A binding site that mixes oily and charged side chains poses a chemical problem: a binder must cover the nonpolar surface without cutting polar groups off from water and leaving them unpaired. Here that site belongs to a bacterial DUF5675 domain-containing protein, and the binder is a nanobody (VHH). All structures and binding changes are computed predictions, and none has been checked by measurement.

Target sequence: MHLLLTRRWFTLNSTIGDLTLDGQWLCFILEDVVRPSEAPKVYGATAIPYGCYEIALTHSPRFGRILPLLVGVPGFEGVRIHPGNTARDTEGCLLPGHSRTLDAVGQSRLAFASLFARLESAKLRAEKLTIEIVKG

Starting nanobody: QVQLVESGGGLVQAGGSLRLSCVVSGSISSVYIMGWYRQAPGKQRELVAAISSSGRTYYVDSVKGRFTISKDNAKKTVYLQMNSLKPEDTADYFCNLLDLANPEGDVWGQGTQVTVSS

Modelled complex:
């Protein structure tokens, strides 16, 4: 399973993109601010670099449950996909939603549950999980 | 520390049935996937069927409608009911546990041989 995150909406507070699978729209993703590579990282408020990352389903001690983890993100640790609606909730992570507004996504818990079910089904099929992040 | 023991393999004529069992010993989390894989001589190991801790199932196309994976949580056992067996089903069958809460939670059994004669 290869997911494509296309970043499209950039503000001073957040980044929102479209998550697709084989051209099918799945949800929006809310992230922190995308910064130039030469700019200082703002802890808990910087979007991860463009690239392709493997996804692992692992236990998160912080959230007390299994969450998707992006593996090997340069300069970042613990980058996960989890529920959250606003840029304040990102802390370096990816927040799914079914709707978007300025610096926010809606129905994040439902969007996450739907996305997680797809990821679990792919693991059930012994498929490798990846996400590619590009600029729209 | 987690161990898987397969049983139920054997020799059967084409069109026959077998039931494989995989018994889990040790502690596993509440979030896992168990699967049956097979490997014919000179071929790569391939997935046959899988079941999640929530009871969701998957089958490869070549076995859909003929094989059924199930589990018994009380006995910590996963089953593969194999009906309408074909010579092409001849392989070593391996049980696998993927414990999603454990970073070292990918465990294999020793396998059980299934031979389908024409």
């Amino acid at each position: 399973m290869h997911l494509l995150l296309t970043r499209r909406w950039f503000t001073l507070n957040s980044t929102i993109g479209d998550l697709t699978l084989d051209g099918q729209w799945l949800c929006f993703i809310l992230e922190d601010v995308v910064r130039p590579s030469e700019a200082p990282k703002v802890y808990g408020a910087t979007a991860i670099p463009y690239g392709c990352y493997e996804i692992a389903l692992t236990h998160s001690p912080r959230f007390g449950r299994i969450l998707p983890l992006l593996v090997g993100v340069p300069g970042f640790e613990g980058v996960r996909i989890h529920p959250g609606n606003t840029a304040r909730d990102t802390e370096g992570c990816l927040l799914p939603g079914h709707s978007r507004t300025l610096d926010a996504v809606g129905q994040s818990r439902l969007a996450f549950a739907s996305l997680f079910a797809r990821l679990e089904s792919a693991k059930l099929r012994a498929e490798k999980l990846t996400i590619e992040i590009v600029k729209g | 520390q987690v161990q898987l023991v397969e049983s139920g393999g054997g020799l059967v004529q084409a069109g026959g049935s077998l039931r494989l069992s995989c018994v889990v010993s040790g502690s596993i989390s509440s979030v896992y996937i168990m699967g049956w894989y097979r490997q014919a001589p000179g071929k790569q190991r391939e997935l046959v069927a899988a079941i999640s801790s929530s009871g969701r199932t998957y089958y490869v196309d070549s076995v859909k409608g003929r094989f059924t994976i199930s589990k018994d949580n009380a006995k910590k056992t996963v089953y593969l009911q194999m009906n309408s067996l074909k010579p092409e089903d001849t392989a070593d069958y391996f049980c696998n546990l993927l414990d999603l809460a454990n970073p070292e939670g990918d465990v294999w059994g020793q396998g059980t041989q299934v031979t389908v004669s024409s």

Residues are numbered sequentially along each chain, not by an antibody scheme. Each round mutates the parent sequence, meaning the best nanobody so far.

## Round 1: Position 58

Q: Does Y58→D, in CDR2, do anything to predicted binding at all?

A: Yes, it weakens it. A broad aromatic ring gives way to a short, negatively charged side chain. Neither version can be placed reliably on the target, so contacts cannot explain the difference. Y58 stays.

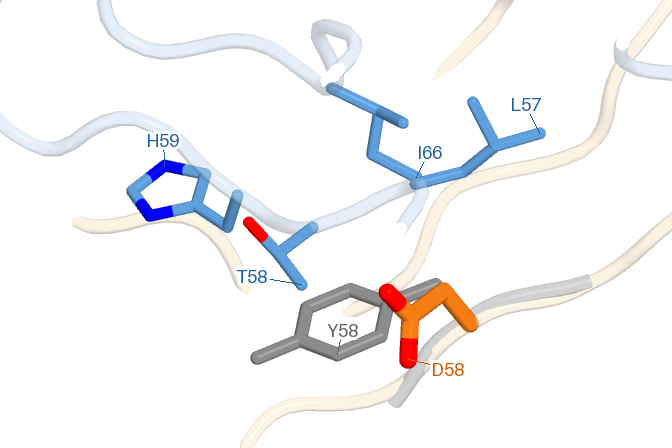
Y58→D, with the old binder laid onto the new pose, showing the old side chain in gray, the new one in orange and target L57, T58, H59 and I66 in blue. Dashes in these pictures mark polar contacts in a single prediction; only those that persist from model to model count as bonds in the text.

## Round 2: Position 100

Q: In the model, does L100→F, in CDR3, tighten or loosen the complex?

A: It tightens it. With leucine there is no dependable pose, whereas F100 rests against target L57, I66 and K123, and its backbone hydrogen-bonds to that of target H59. The flat ring plausibly suits a patch made of aliphatic side chains and the hydrocarbon stem of a lysine. This variant becomes the parent sequence.

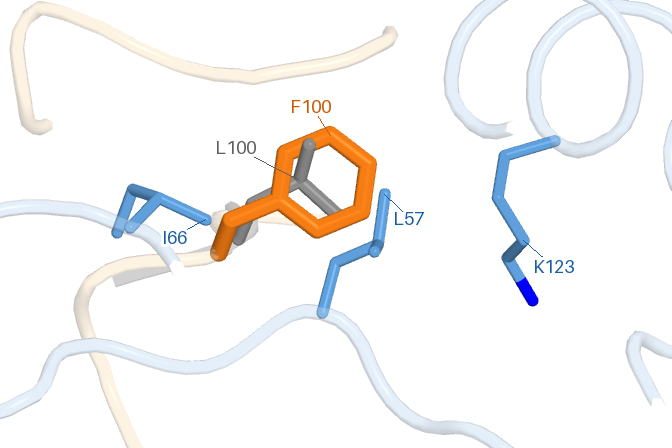
L100→F beside target L57, I66 and K123.

## Round 3: Position 100

Q: Would one expect the F100→Q variant to bind less well than the parent sequence?

A: Yes, much weaker binding is expected. The ring that lies against target L57, I66 and K123 becomes a flexible polar amide, and the model no longer settles on a binding mode. Glutamine retains the backbone groups that can pair with target H59, so the loss probably comes from side-chain packing. F100 is kept.

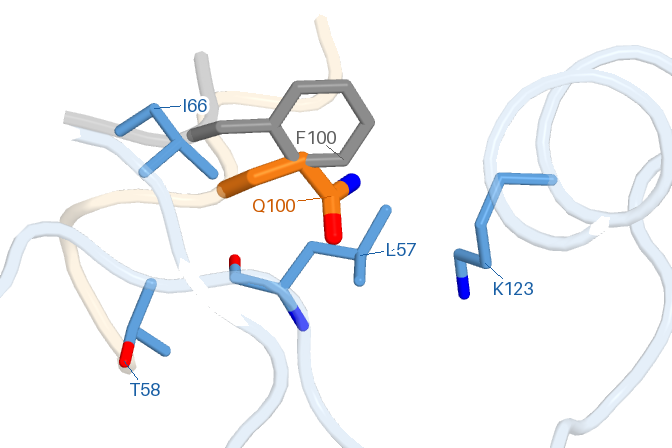
F100→Q laid onto the parent's pose, with target L57, T58, I66 and K123.

## Round 4: Position 52

Q: With S52→L in CDR2, does the modelled nanobody still hold the target as well as before?

A: No, it holds on far less well. Serine only grazes target L124, and although leucine might seem a natural partner for another leucine, the variant has no clear placement. There may be too little room for a bulky branched side chain. S52 remains.

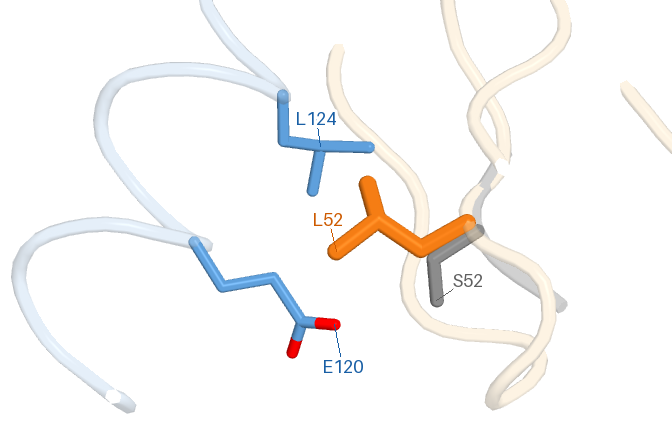
S52→L superimposed on the parent's pose, near target E120 and L124.

## Round 5: Positions 58 and 100

Q: How do Y58→E + F100→Y affect the computed favourability of binding?

A: It drops sharply. In the parent sequence, Y58 lies against target L124 and R125, while F100 meets target L57, I66 and K123. With both mutations the pose becomes uncertain. Glutamate removes an aromatic surface, and tyrosine brings a hydroxyl to a largely nonpolar patch, but this round cannot divide the blame. Neither is kept.

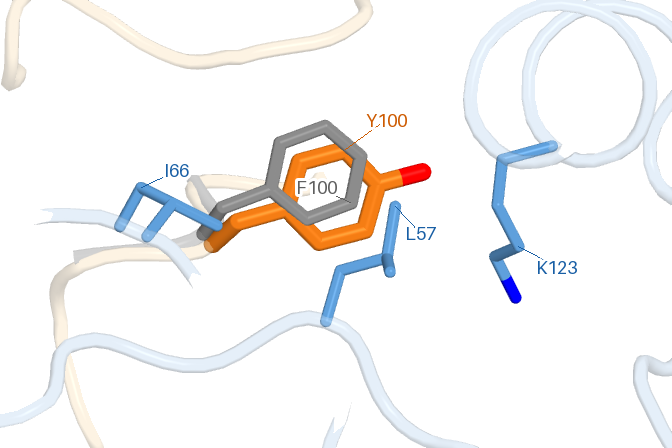
F100→Y laid onto the parent's pose, with target L57, I66 and K123.

## Round 6: Position 51

Q: Is I51→Y, in CDR2, predicted to strengthen the nanobody's hold?

A: No, predicted binding gets weaker. I51 makes only glancing contact with target L124, and the tyrosine variant lacks a trustworthy pose. So slight a contact explains little, though the larger ring might disturb the nanobody's own packing around CDR2. I51 is retained.

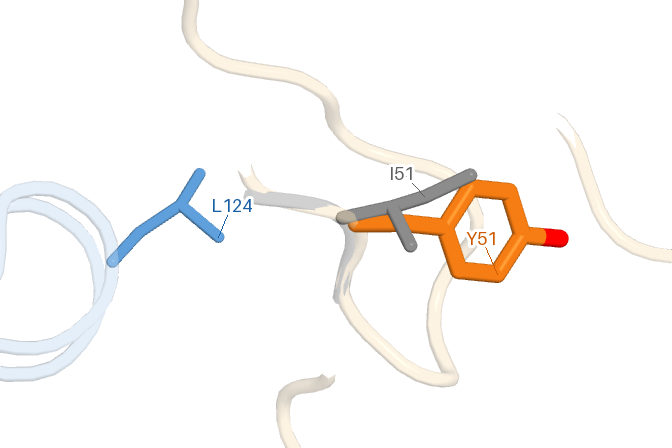
I51→Y beside target L124.

## Round 7: Positions 30 and 98

Q: Do S30→D + L98→Q make any difference to predicted binding?

A: Yes, they strengthen it. Position 30, in CDR1, has no lasting contact with the target as either serine or aspartate. Position 98, in CDR3, just brushes target K123 both before and after. Both mutations make the nanobody more polar, but the contacts do not explain the gain, and neither can be credited alone. Both enter the parent sequence.

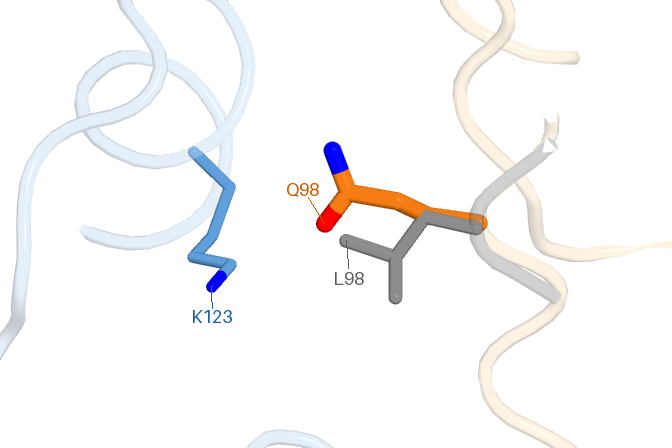
L98→Q beside target K123.

## Round 8: Position 52

Q: Does S52→Y tighten or loosen the modelled complex?

A: It loosens it greatly. In the current parent sequence S52 sits against target L124, while the tyrosine variant cannot be placed with confidence. Aliphatic and aromatic replacements have now both done badly, which suggests that their shared bulk is the trouble. Serine stays.

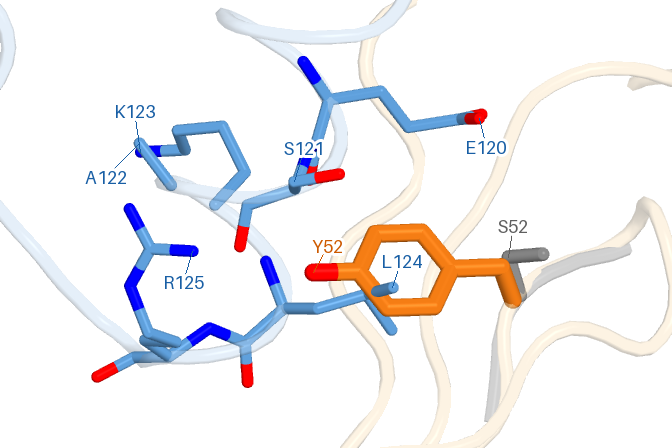
S52→Y overlaid on the parent's pose, along target residues E120 to R125.

## Round 9: Positions 52 and 58

Q: Would one anticipate poorer binding from S52→P + Y58→F?

A: Yes, far poorer binding is anticipated. S52 and Y58 both contact target L124, with Y58 also reaching target R125, and the double mutant has no well-defined pose. Proline restricts the backbone and removes its amide hydrogen, while phenylalanine keeps the ring but drops the hydroxyl. Either could matter, and the pair is set aside.

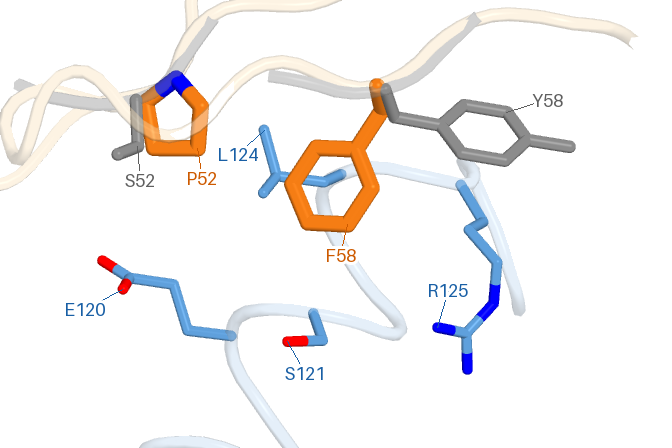
S52→P + Y58→F laid onto the parent's pose, with target E120, S121, L124 and R125.

## Round 10: Position 102

Q: With N102→S in CDR3, is the nanobody predicted to hold on as well as before?

A: Yes, about as well. Neither asparagine nor serine makes a persistent contact with the target, so this exchange of small polar side chains probably goes unnoticed at the interface. With no clear gain, the parent sequence keeps N102.

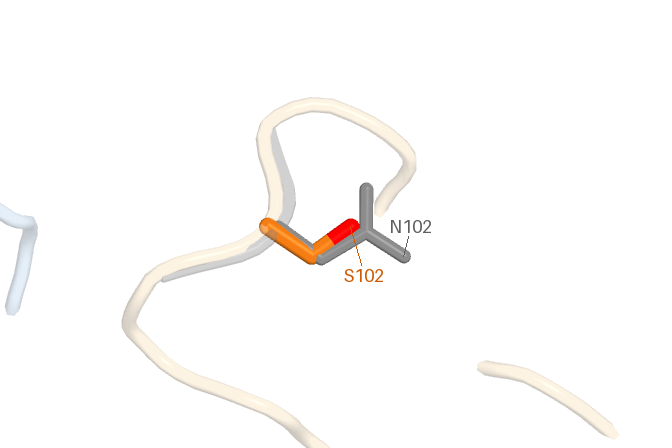
N102→S, with no target residue close enough to draw.

## Round 11: Position 50

Q: What does A50→D, in CDR2, do to the computed favourability of binding?

A: It lowers it steeply. The alanine methyl group nestles against target L124, and with aspartate no reliable arrangement emerges. A carboxylate here would probably have to shed water beside a leucine that offers no hydrogen bond or opposite charge in return. A50 is kept.

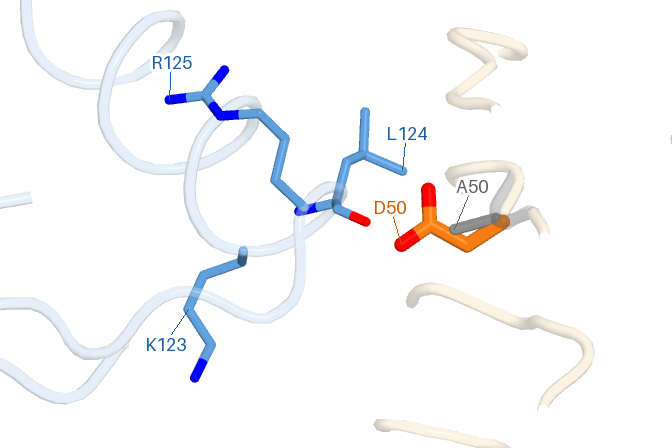
A50→D superimposed on the parent's pose, near target K123, L124 and R125.

## Round 12: Position 50

Q: Does A50→Y strengthen the nanobody's modelled grip?

A: No, the grip becomes much weaker. Alanine's contact with target L124 again gives way to an unresolved pose. Tyrosine is uncharged and can pack well against leucine, so its size is the likelier problem. Together with the aspartate result, this suggests a snug space suited to a small nonpolar residue, and alanine stays.

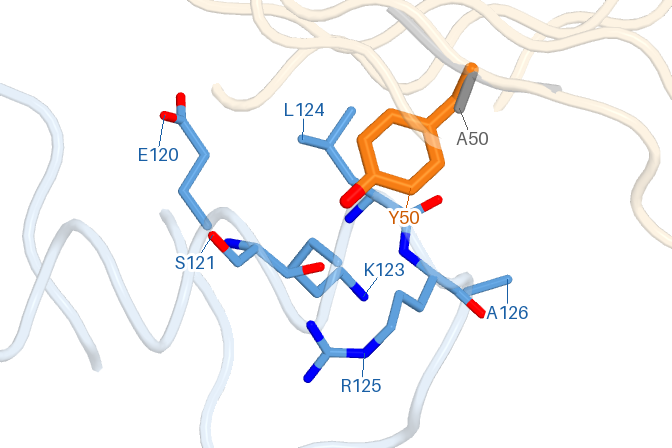
A50→Y laid onto the parent's pose, with target E120, S121 and K123 to A126.

## Round 13: Position 58

Q: Does Y58→E on its own change predicted binding at all?

A: Yes, it weakens it severely. Tyrosine spans target L124 and R125, whereas the glutamate variant finds no convincing placement. Glutamate could in principle pair with the arginine, but that apparently cannot replace a ring lying across these side chains. The result agrees with Y58→D and shows that this mutation does harm without F100→Y. Y58 remains.

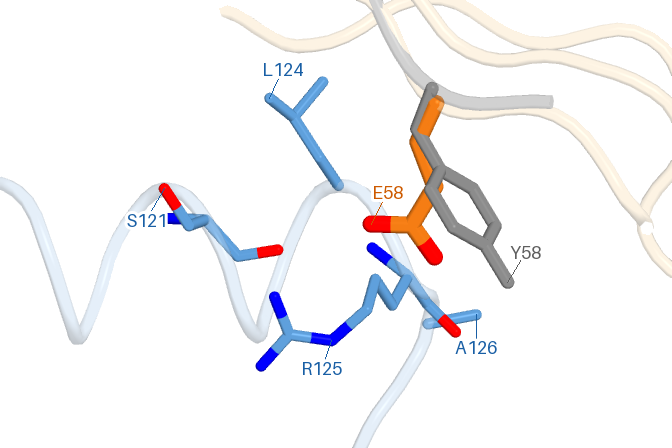
Y58→E overlaid on the parent's pose, with target S121, L124, R125 and A126.

## Round 14: Position 29

Q: In the model, does S29→F, in CDR1, make the complex tighter or looser?

A: It makes it far tighter. Neither serine nor phenylalanine touches the target steadily, but the pose shifts. Nanobody Y32 gains packing against target T58 and H59, along with a hydrogen bond to the H59 backbone. Meanwhile, nanobody F100 gives up its packing against target L57, I66 and K123.

The benefit therefore seems indirect. F29 may reshape or brace CDR1 so that Y32 is better presented to the target's strand. The variant becomes the parent sequence.

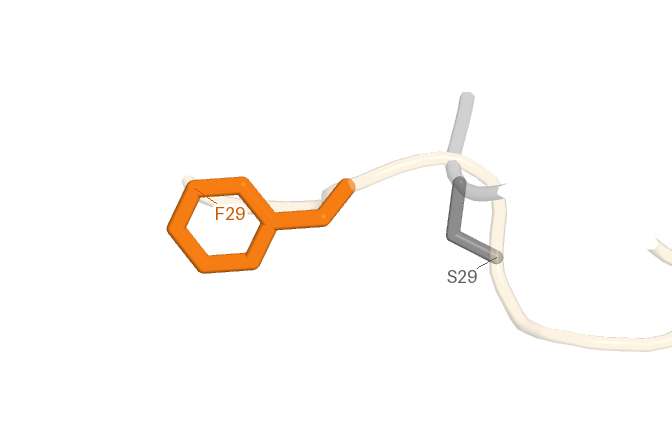
S29→F, with no target residue near enough to show.

## Round 15: Positions 32 and 52

Q: Would one expect Y32→A + S52→N to bind less well than the parent sequence?

A: Yes, a large loss is expected. Y32 lies against target T58, H59 and I66 and hydrogen-bonds to the H59 backbone, while S52 now contacts target E120. The double mutant has no dependable pose. Alanine removes both ring and hydroxyl, and asparagine enlarges a position that already appears cramped, so either or both may be responsible. Neither is carried forward.

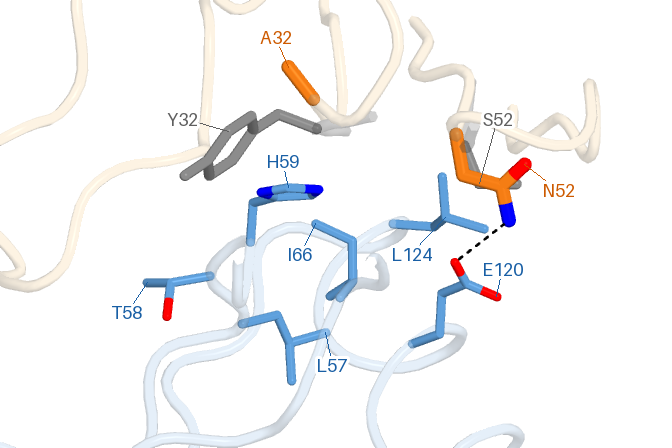
Y32→A + S52→N with target L57, T58, H59, I66, E120 and L124.

## Round 16: Positions 52 and 99

Q: Does the S52→P + D99→I variant keep its predicted hold on the target?

A: No, it holds on much less well. D99, in CDR3, touches target A56, hydrogen-bonds to the backbone of target L57 and forms a salt bridge with target K123. Isoleucine's side chain can supply neither polar interaction, and proline may distort CDR2 where S52 meets target E120. The variant's placement is uncertain, and the two effects cannot be separated. The parent sequence stands.

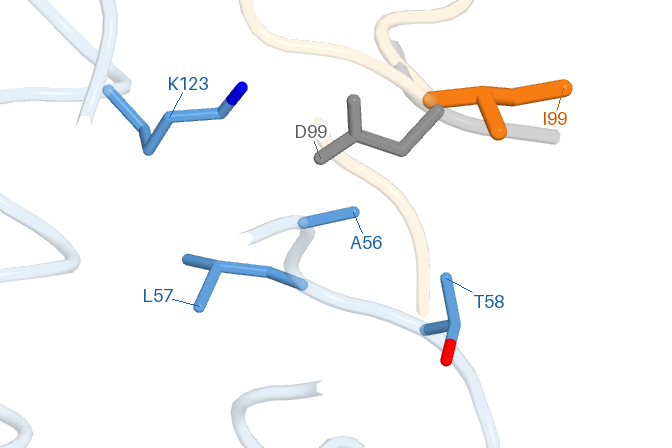
D99→I laid onto the parent's pose, with target A56, L57, T58 and K123.

## Round 17: Position 98

Q: How is the computed favourability of binding affected by Q98→M?

A: It is essentially unaffected. Glutamine rests against target K123 and hydrogen-bonds to its backbone, while methionine keeps only the packing. Elsewhere, nanobody S52 loses contact with target E120, and nanobody R56 loses its hydrogen bond to the backbone of target A117. The contacts do not explain why these losses cost so little, though methionine's easier removal from water might compensate. Q98 is retained.

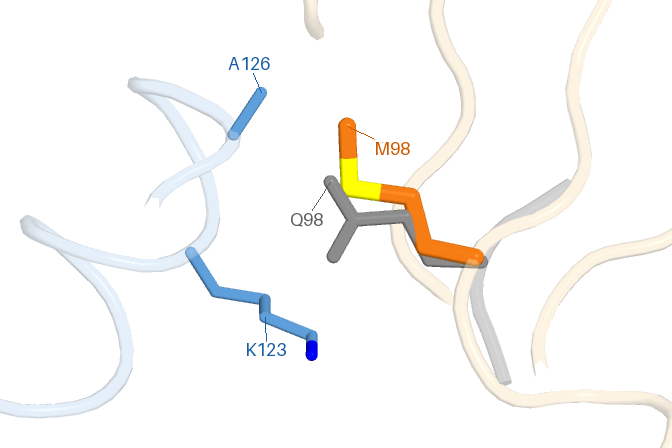
Q98→M beside target K123 and A126.

## The resulting design

The best design carries S29→F + S30→D + L98→Q + L100→F. It is predicted to bind far better than the starting nanobody, and its interface is modelled with confidence.

Final sequence: QVQLVESGGGLVQAGGSLRLSCVVSGSIFDVYIMGWYRQAPGKQRELVAAISSSGRTYYVDSVKGRFTISKDNAKKTVYLQMNSLKPEDTADYFCNLQDFANPEGDVWGQGTQVTVSS

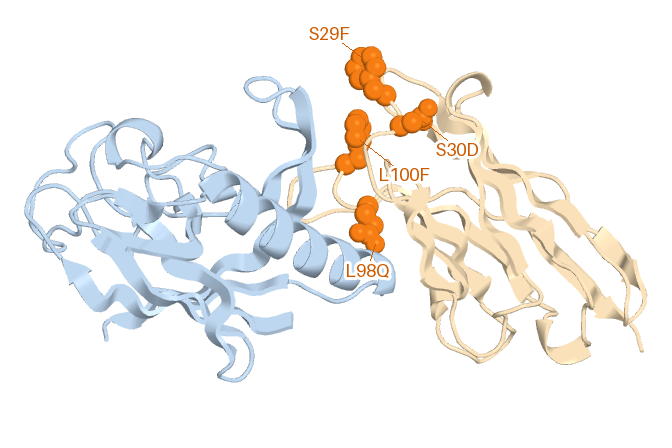
The whole final complex, with the target in pale blue, the nanobody in pale orange and the side chains that differ from the start as orange spheres.

## What this target wants

Along the target's helix, the predictions favor close nonpolar cover of L124 with polar partners around it. Nanobody I33, A50, R56 and Y58 gather on that leucine, and nanobody L47 and Y58 meet target R125. R56 also forms a salt bridge with target E120 and hydrogen-bonds to target S121 and the A117 backbone. The favored pattern is a small nonpolar residue at nanobody position 50, serine at 52 and tyrosine at 58. Position 98 accepts glutamine or methionine against target K123.

At the target's strands, the predictions favor a pose in which nanobody V31 and Y32 cover target H59 and I66, with Y32 also hydrogen-bonding to the backbone. Acidic D99 links the target's L57 backbone to its K123, and nanobody E104 touches target V71. The case for an aromatic at 32 and an acid at 99 rests on contacts and paired mutations, while V31, I33, L47, R56 and E104 are untested. Phenylalanine is favored at 29 and, in the earlier pose, at 100, although neither is among the final contacts.

The predictions argue against acids at nanobody positions 50 and 58, bulky replacements at 50, 51 and 52, and, in the earlier pose, glutamine at 100.